Researcher: The target is an FAD-binding domain-containing protein from the Terrabacteria group. Both chains are numbered sequentially from their first residue.

Target sequence: MRDVGLKRGRLYELMHGGRGLLLDQTGRLSVAGWADRVDHVVDESRELDVPAVLLRPDGHVAWVGEDQQDLRVLLPKWFGAAVS

Starting nanobody: QVQLVESGGGLVQAGGSLRLSCAASGYISGIIFMGWFRQAPGKEREGVAAMLIIGDKPLYADSVKGRFTISRDKGKNTVYLQMDSLKPEDTATYYCAAIYLSNSRGLGYQWGQGTQVTVSS

The predicted pose of the binder on its target:
Amino acid sequence: MRDVGLKRGRLYELMHGGRGLLLDQTGRLSVAGWADRVDHVVDESRELDVPAVLLRPDGHVAWVGEDQQDLRVLLPKWFGAAVS
Amino acid sequence: QVQLVESGGGLVQAGGSLRLSCAASGYISGIIFMGWFRQAPGKEREGVAAMLIIGDKPLYADSVKGRFTISRDKGKNTVYLQMDSLKPEDTATYYCAAIYLSNSRGLGYQWGQGTQVTVSS
Repeated sequence: MRDVGLKRGRLYELMHGGRGLLLDQTGRLSVAGWADRVDHVVDESRELDVPAVLLRPDGHVAWVGEDQQDLRVLLPKWFGAAVS
Repeated sequence: QVQLVESGGGLVQAGGSLRLSCAASGYISGIIFMGWFRQAPGKEREGVAAMLIIGDKPLYADSVKGRFTISRDKGKNTVYLQMDSLKPEDTATYYCAAIYLSNSRGLGYQWGQGTQVTVSS
């Protein structure tokens, strides 16, 4: 626990504005249907040592992986129904 | 574990400029965000600027937009905060912060030691 003024999720919220975030180093993933709630940032630099990360609006890690099939389950789970 | 070391603070007159540096070491391949927070006496620590490491995307608090610029040097794992047009209300201790993906697949948070910025009128 940090006692230097950092609250759970506050640092992430201040940095990202409380939306979901997909950090995608594969270039092969999609958040279509959830783009109004999830920011998709693609950068194939491989600076991060995992292929992709999905963060919830509260800053918790929802997923680390690289398979779009996982996202088909997790996006509606954490962010609700797709927008058609 | 991530370690952060800030530098570059000091005393400057209103309208002046300073450049802060924050060097990251240790487990840097998990870093997602690096940024700057500040705390004036008697106030809560507030966000100033951050860099989303993937994509090099800067974020700014409204109070500093147009005056402060965050940037980074990929080769040195260092972020910089160029602070221009400084005002007395920018006086605070400035803390570097990092959010990183921990080995347990949760988020870790790390703060630097802080560097003082004092803007005289």

Every structure and binding effect discussed here is a computational estimate, and only experiments could confirm any of them. The first mutant is L52I, a single swap in CDR2. What does L52 do beforehand?

Modeller: L52 lies against the target's L21-L23 strand region, touching L23 and also V41. The swap trades one greasy side chain for another of equal size but different branching. It is predicted to strengthen binding, so I52 is carried forward in the new incumbent. I52 now touches the target's L21 and L23 and gives up V41, while the binder's F33 moves off Y12 and M15 and onto L11 and L55. The contacts show why isoleucine is tolerated, but not clearly why it does better.

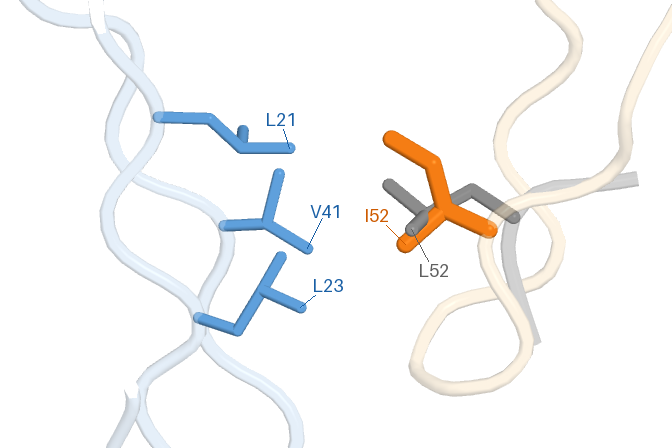
L52I in close-up, with the old side chain in gray, the new one in orange and the target's L21, L23 and V41 in blue. The close-ups each come from a single predicted structure, whose polar contacts are dashed; the description keeps to bonds found in a majority of the models.

Researcher: Next come two swaps together, G30K in CDR1 and R105I in CDR3. What are those residues touching?

Modeller: Very little. G30 has only slight contact with the target's D49, and R105 only grazes V61. Predicted affinity stays about level, so the incumbent is unchanged. That is despite new contacts: K30 forms a salt bridge with D49, I105 rests against V61, and the binder's K74 reaches the target's E47. One possible reason is that a charge pair at a water-exposed edge can cost nearly as much to form as it returns.

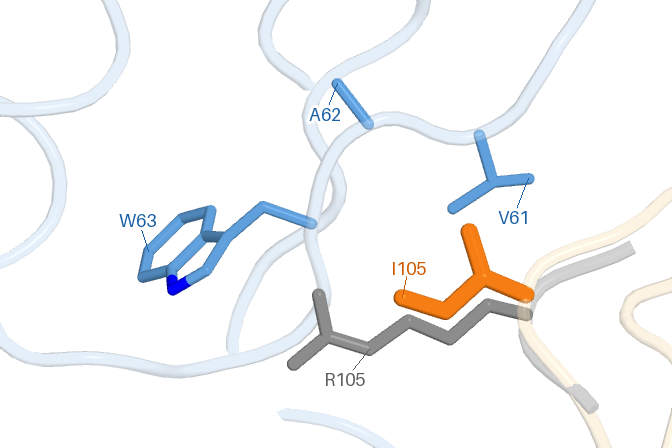
R105I beside the target's V61, A62 and W63.

Researcher: What about I54Y with R105W? That puts a large aromatic ring in CDR2 and another in CDR3.

Modeller: I54 is well surrounded, touching the target's L23, Q25, V41, D43 and L48, whereas R105 just brushes V61. This mutant is computed to be strongly unfavorable, and the incumbent stays. Y54 keeps D43 and L48 and adds E47, but loses L23, Q25 and V41. W105 does find V64. The whole pose shifts, and the binder's Y27 and S29 lose their hydrogen bonds to D49. Tyrosine's extra bulk may fit poorly where isoleucine sat, though the paired swaps can't be separated.

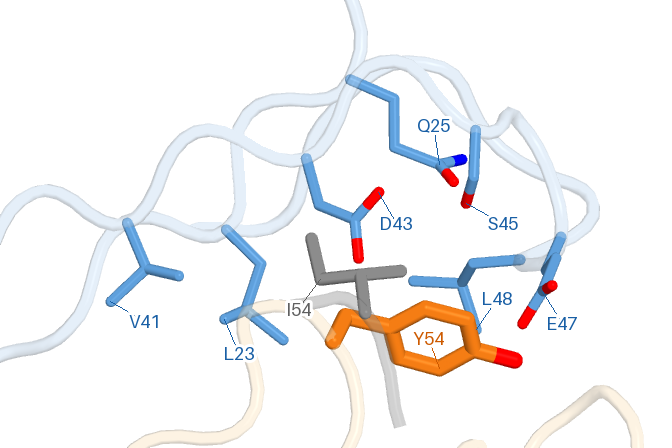
I54Y among the target's L23, Q25, V41, D43, S45, E47 and L48.

Researcher: Back to CDR1, with S29Y and G30A side by side. What is at stake there?

Modeller: S29 pairs backbone to backbone with the target's D49, and G30 sits close by with only faint contact to the same residue. The double swap is expected to hurt binding badly, so neither change is kept. The model offers no dependable placement for this mutant, which means any new contacts can't be read. Tyrosine is far larger than serine and may crowd this spot, but that is a guess from size alone.

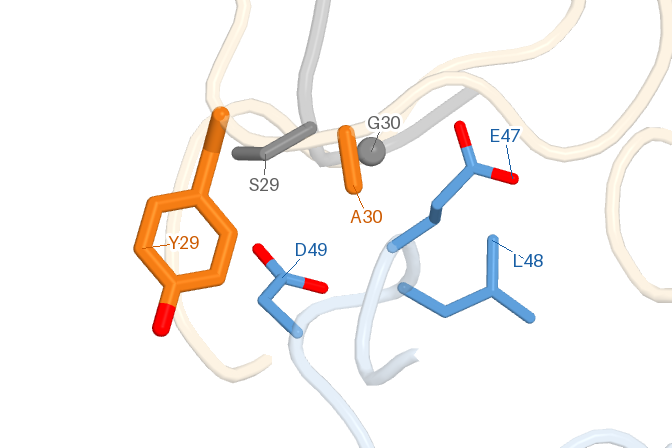
S29Y and G30A, laid onto the earlier design's pose, near the target's E47, L48 and D49.

Researcher: Now Y27F in CDR1 plus L107I in CDR3. Both are conservative on paper.

Modeller: Y27 hydrogen-bonds to the target's D49, and L107 rests against V61. Together the swaps are predicted to weaken binding, and the incumbent holds its place. I107 still touches V61, but F27 has no lasting contact with the target. The pose moves too: the backbone pairing between S29 and D49 disappears, and F33 leaves the target's L21 and L55. Phenylalanine lacks the hydroxyl that let tyrosine hydrogen-bond, which could contribute, but the pair leaves the blame unassigned.

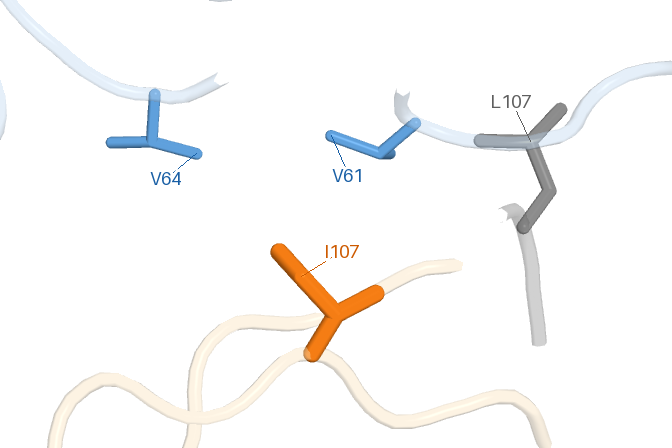
L107I near the target's V61 and V64, with the old binder laid onto the new pose.

Researcher: L59E and R105E each introduce a negative charge, one in CDR2 and one in CDR3. What do they replace?

Modeller: L59 sits against the target's L14, and R105 has its usual light touch on V61. Predicted affinity decreases, so both swaps are dropped. E59 only skims L14 and M15, and E105 has no steady contact at all. F37 gains L11 and L14, but the backbone hydrogen bond from the binder's G47 to the target's E13 is lost, as is I52's contact with L23. A likely factor is that a charged side chain is a poor partner for greasy L14 and M15.

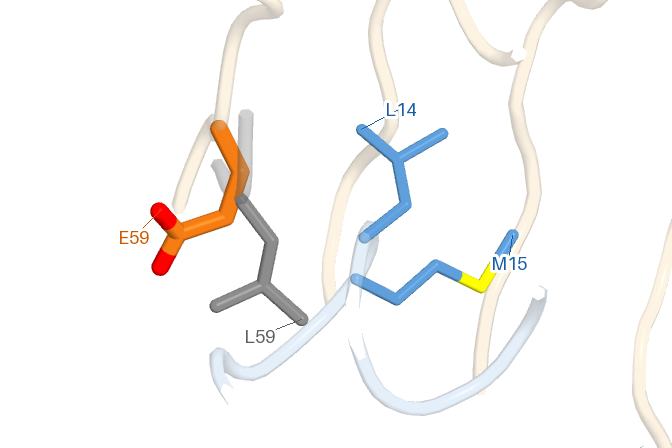
L59E beside the target's L14 and M15.

Researcher: The same two positions again, this time as L59G and R105K. One side chain vanishes and the other keeps its charge.

Modeller: The starting contacts are the same: L59 on the target's L14, R105 lightly on V61. Binding is computed to be essentially unchanged, and the incumbent remains. G59 merely grazes L14 and M15, while K105 touches V61 as lightly as arginine did. F33 regains Y12 and M15 but gives up L11, F37 picks up L11, and G47 again loses its hydrogen bond to E13. Perhaps the L59 contact contributes little, or its loss is offset by those rearrangements.

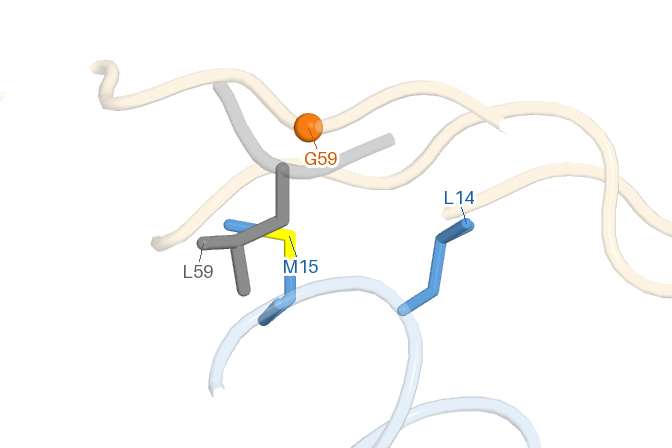
L59G beside the target's L14 and M15.

Researcher: Then S29R and G30N, two neighbouring swaps in CDR1.

Modeller: In the incumbent, S29 still pairs through its backbone with the target's D49, and G30 makes only marginal contact there. This mutant is predicted to strengthen binding. It becomes the incumbent, with R29 and N30 joining I52. R29 forms a salt bridge with D49, and N30's side chain hydrogen-bonds to D49's backbone. Y27 loses its own bond to D49, while the binder's R45 and G47 now pair through their backbones with the target's R10. Arginine's positive charge suits the negative aspartate, though credit belongs to the pair.

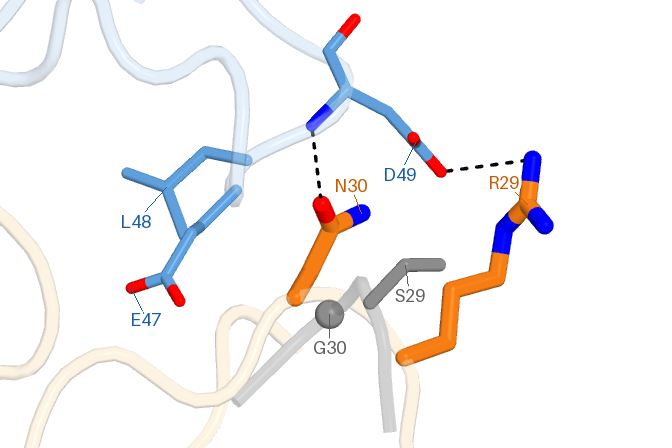
S29R and G30N around the target's E47, L48 and D49.

Researcher: With those in place, consider I53E in CDR2 and R105T in CDR3.

Modeller: I53 lies against the target's E47, and R105 lightly touches H60 and V61. The outcome is neutral: predicted affinity barely moves, and the incumbent is kept. E53 ends up near E47, negative beside negative, and T105 retains only a faint contact with V61. Meanwhile the binder's K74 forms a salt bridge with E47, and N30 adds a hydrogen bond to D49. The new salt bridge may compensate for the repulsion.

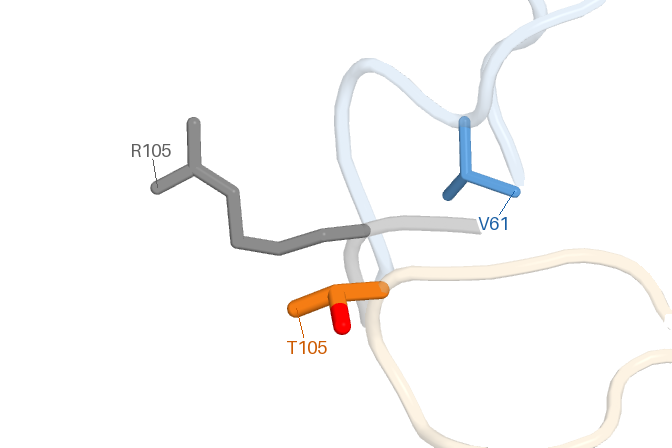
R105T beside the target's V61.

Researcher: L59P and L107Y come next. What does L107 touch now?

Modeller: It nestles among the target's L55, G59 and V61, while L59 remains against L14. The double mutant is computed to be highly unfavorable, so neither swap survives. Y107 hydrogen-bonds to H60 and touches V61, but leaves L55 and G59. P59 is left with a glancing contact to L14 and M15. The pose shifts, and F33 loses both L21 and L55. Tyrosine's bulk and polar tip may suit the leucine's greasy spot poorly, although the proline could also be at fault.

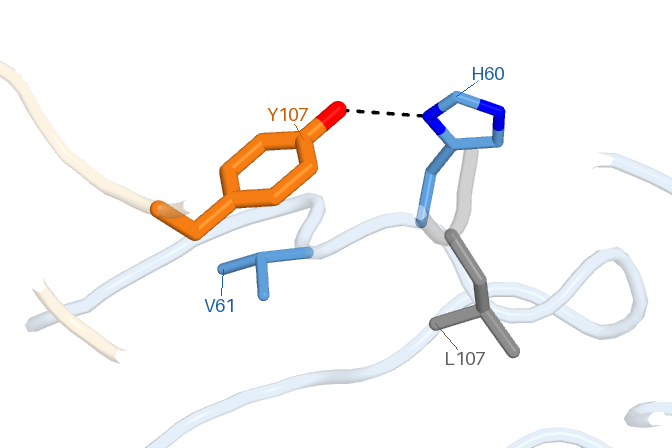
L107Y near the target's H60 and V61, with the old binder laid onto the new pose.

Researcher: L107V stands alone, so it is a cleaner test. It removes just one carbon from the side chain.

Modeller: Yes, any effect belongs to this swap. The leucine begins from the same contacts with the target's L55, G59 and V61. Valine is predicted to weaken binding, and L107 stays in the incumbent. V107 only skims G59 and V61 and no longer reaches L55. R45 and G47 also lose their backbone pairing with R10, despite new contacts from R29, N30 and I32. The simplest inference is that valine is too short to fill the space leucine occupies.

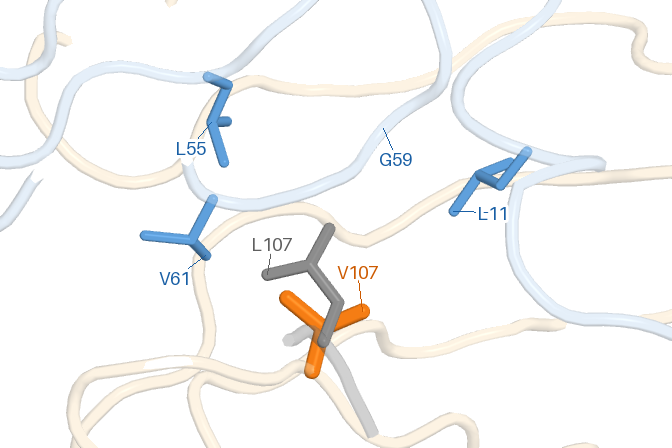
L107V with the target's L11, L55, G59 and V61.

Researcher: How about F33L in CDR1 with L107N in CDR3?

Modeller: F33 rests on the target's L21 and L55, and L107 shares L55 while also touching G59 and V61. The combination is expected to hurt binding, leaving the incumbent as it was. L33 finds no steady contact. N107's side chain hydrogen-bonds to G59's backbone and still touches V61, but L55 is gone. The pose shifts, and the backbone pairing with R10 is lost again. Swapping greasy surface for a polar group at 107 may be part of the cost, as may the smaller side chain at 33.

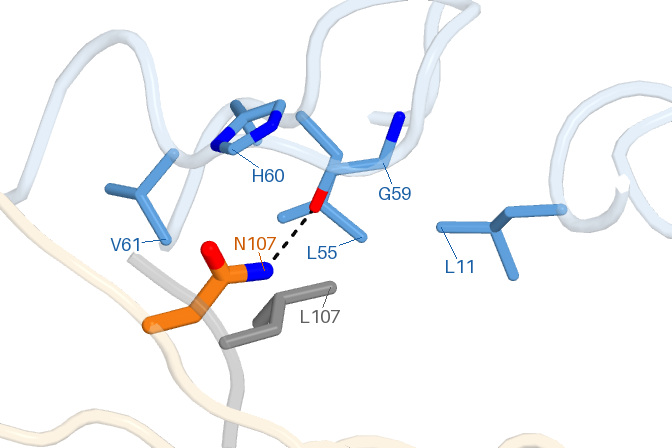
L107N with the target's L11, L55, G59, H60 and V61.

Researcher: Position 54 returns, as I54L, together with R105Y.

Modeller: I54 touches the target's L23, Q25, V41, D43 and L48; R105 barely meets H60 and V61. Here predicted affinity increases, and both swaps enter the incumbent. L54 keeps L23, Q25 and D43 and gains E47, giving up V41 and L48. Y105 settles against V50 and V64, and N30 adds a hydrogen bond to D49, though the binder's D62 loses one to H16. A plausible contributor is the aromatic ring, which offers the two valines a greasy face that arginine did not. The pair isn't separated, however.

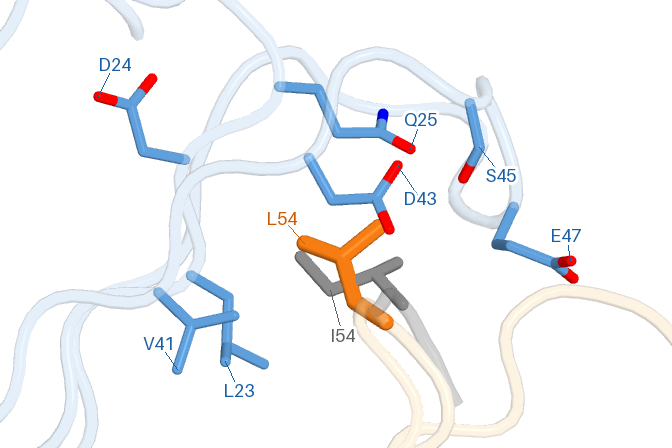
I54L among the target's L23, D24, Q25, V41, D43, S45 and E47.

Researcher: R29K and Y105F now alter two of the residues just acquired. What do they leave intact?

Modeller: The essentials, it seems. R29 has its salt bridge with the target's D49, and Y105 its contacts with V50 and V64. Binding is predicted to hold steady, and the incumbent keeps arginine and tyrosine. K29 makes the same salt bridge, and F105 touches the same two valines. That fits the idea that positive charge matters at 29 and an aromatic ring at 105, with the tyrosine's hydroxyl adding little.

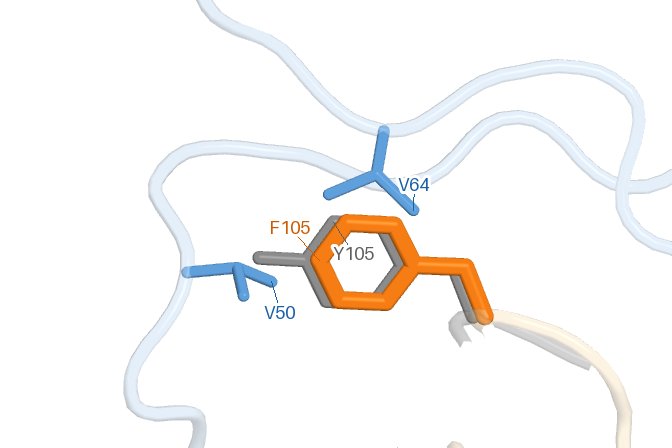
Y105F beside the target's V50 and V64.

Researcher: L54W is another single swap, with a much larger ring in CDR2.

Modeller: L54 sits against the target's L23, Q25, D43 and E47. Tryptophan is predicted to weaken binding severely, so L54 stays. Its contacts look generous: it touches L23, V41, D43, E47 and L48, and hydrogen-bonds to D43. However, the neighbouring G55 loses its backbone hydrogen bond to D43, and I53 leaves E47. Tryptophan's size probably forces its surroundings to adjust, so gaining contacts doesn't guarantee a better fit.

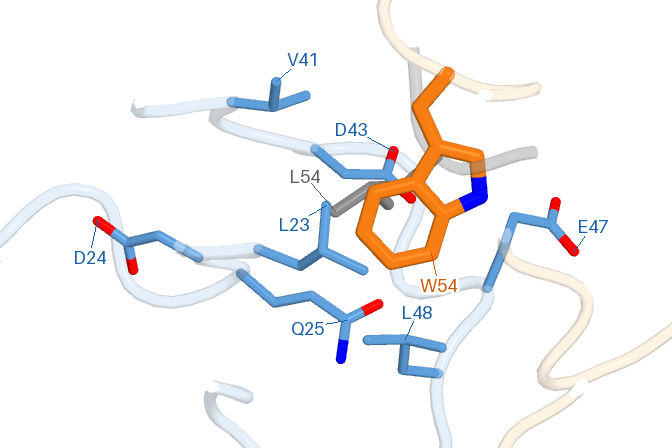
L54W among the target's L23, D24, Q25, V41, D43, E47 and L48.

Researcher: And L54R with I99T? Arginine would face acidic neighbours.

Modeller: L54 has the contacts just described, and I99, in CDR3, only brushes the target's L11. The mutant is computed to be very unfavorable, and the incumbent stands. R54 does form a salt bridge with E47 and touches D43 and L48, but it abandons L23 and Q25. G55's backbone bond to D43 is lost again, and T99 brushes L11 much as isoleucine did. The salt bridge apparently doesn't repay the lost greasy contact, though I99T was changed too.

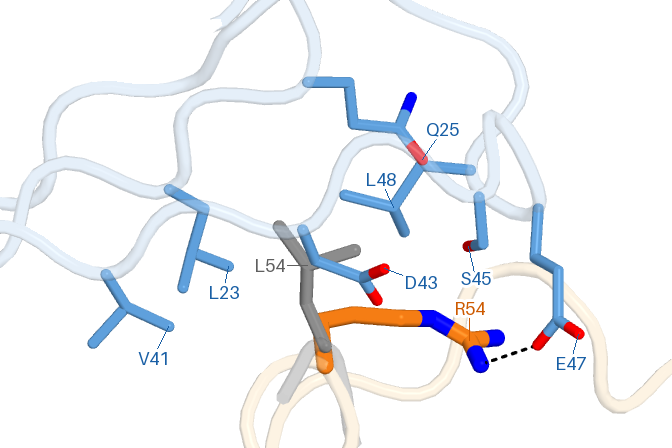
L54R among the target's L23, Q25, V41, D43, S45, E47 and L48.

Researcher: Which design is best overall, then?

Modeller: The incumbent, which carries L52I, S29R, G30N, I54L and R105Y. It is predicted to bind far more strongly than the starting nanobody.

Final design: QVQLVESGGGLVQAGGSLRLSCAASGYIRNIIFMGWFRQAPGKEREGVAAMIILGDKPLYADSVKGRFTISRDKGKNTVYLQMDSLKPEDTATYYCAAIYLSNSYGLGYQWGQGTQVTVSS

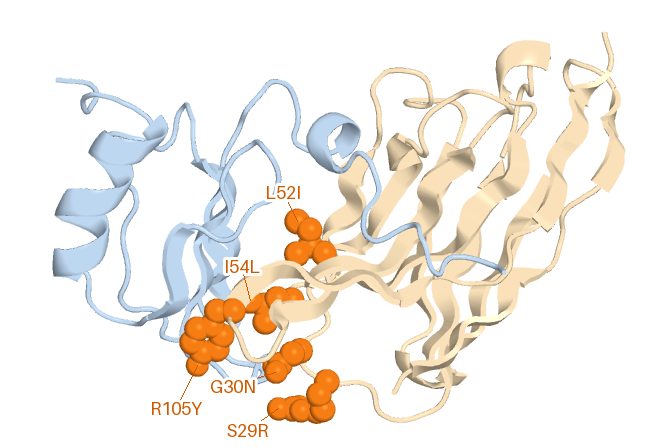
The whole final complex, with the target in pale blue, the binder in pale orange and the side chains that differ from the start as orange spheres.

Researcher: What does this target want from a binder?

Modeller: The predictions favor a greasy center with a charged edge. At 54, a mid-sized greasy side chain serves best: leucine and isoleucine work, tryptophan alone is very costly, and tyrosine and arginine appear only in mutants that fare badly. At 52, isoleucine is preferred to leucine. Position 107 wants leucine; valine alone is worse, and isoleucine, asparagine and tyrosine all sit in weaker pairs.

At 29, a positive charge facing the target's D49 is favored, with asparagine beside it at 30. At 105, tyrosine or phenylalanine can cover V50 and V64, but tryptophan's one appearance, alongside I54Y, goes badly. F33 looks worth keeping for L21 and L55, though its only replacement came with L107N.

Position 59 seems to tolerate glycine, while glutamate and proline occur in losing pairs. Above all, avoid oversized or charged side chains at 54 and shortened or polar ones at 107, and don't assume that a new salt bridge or hydrogen bond will pay for lost greasy contact.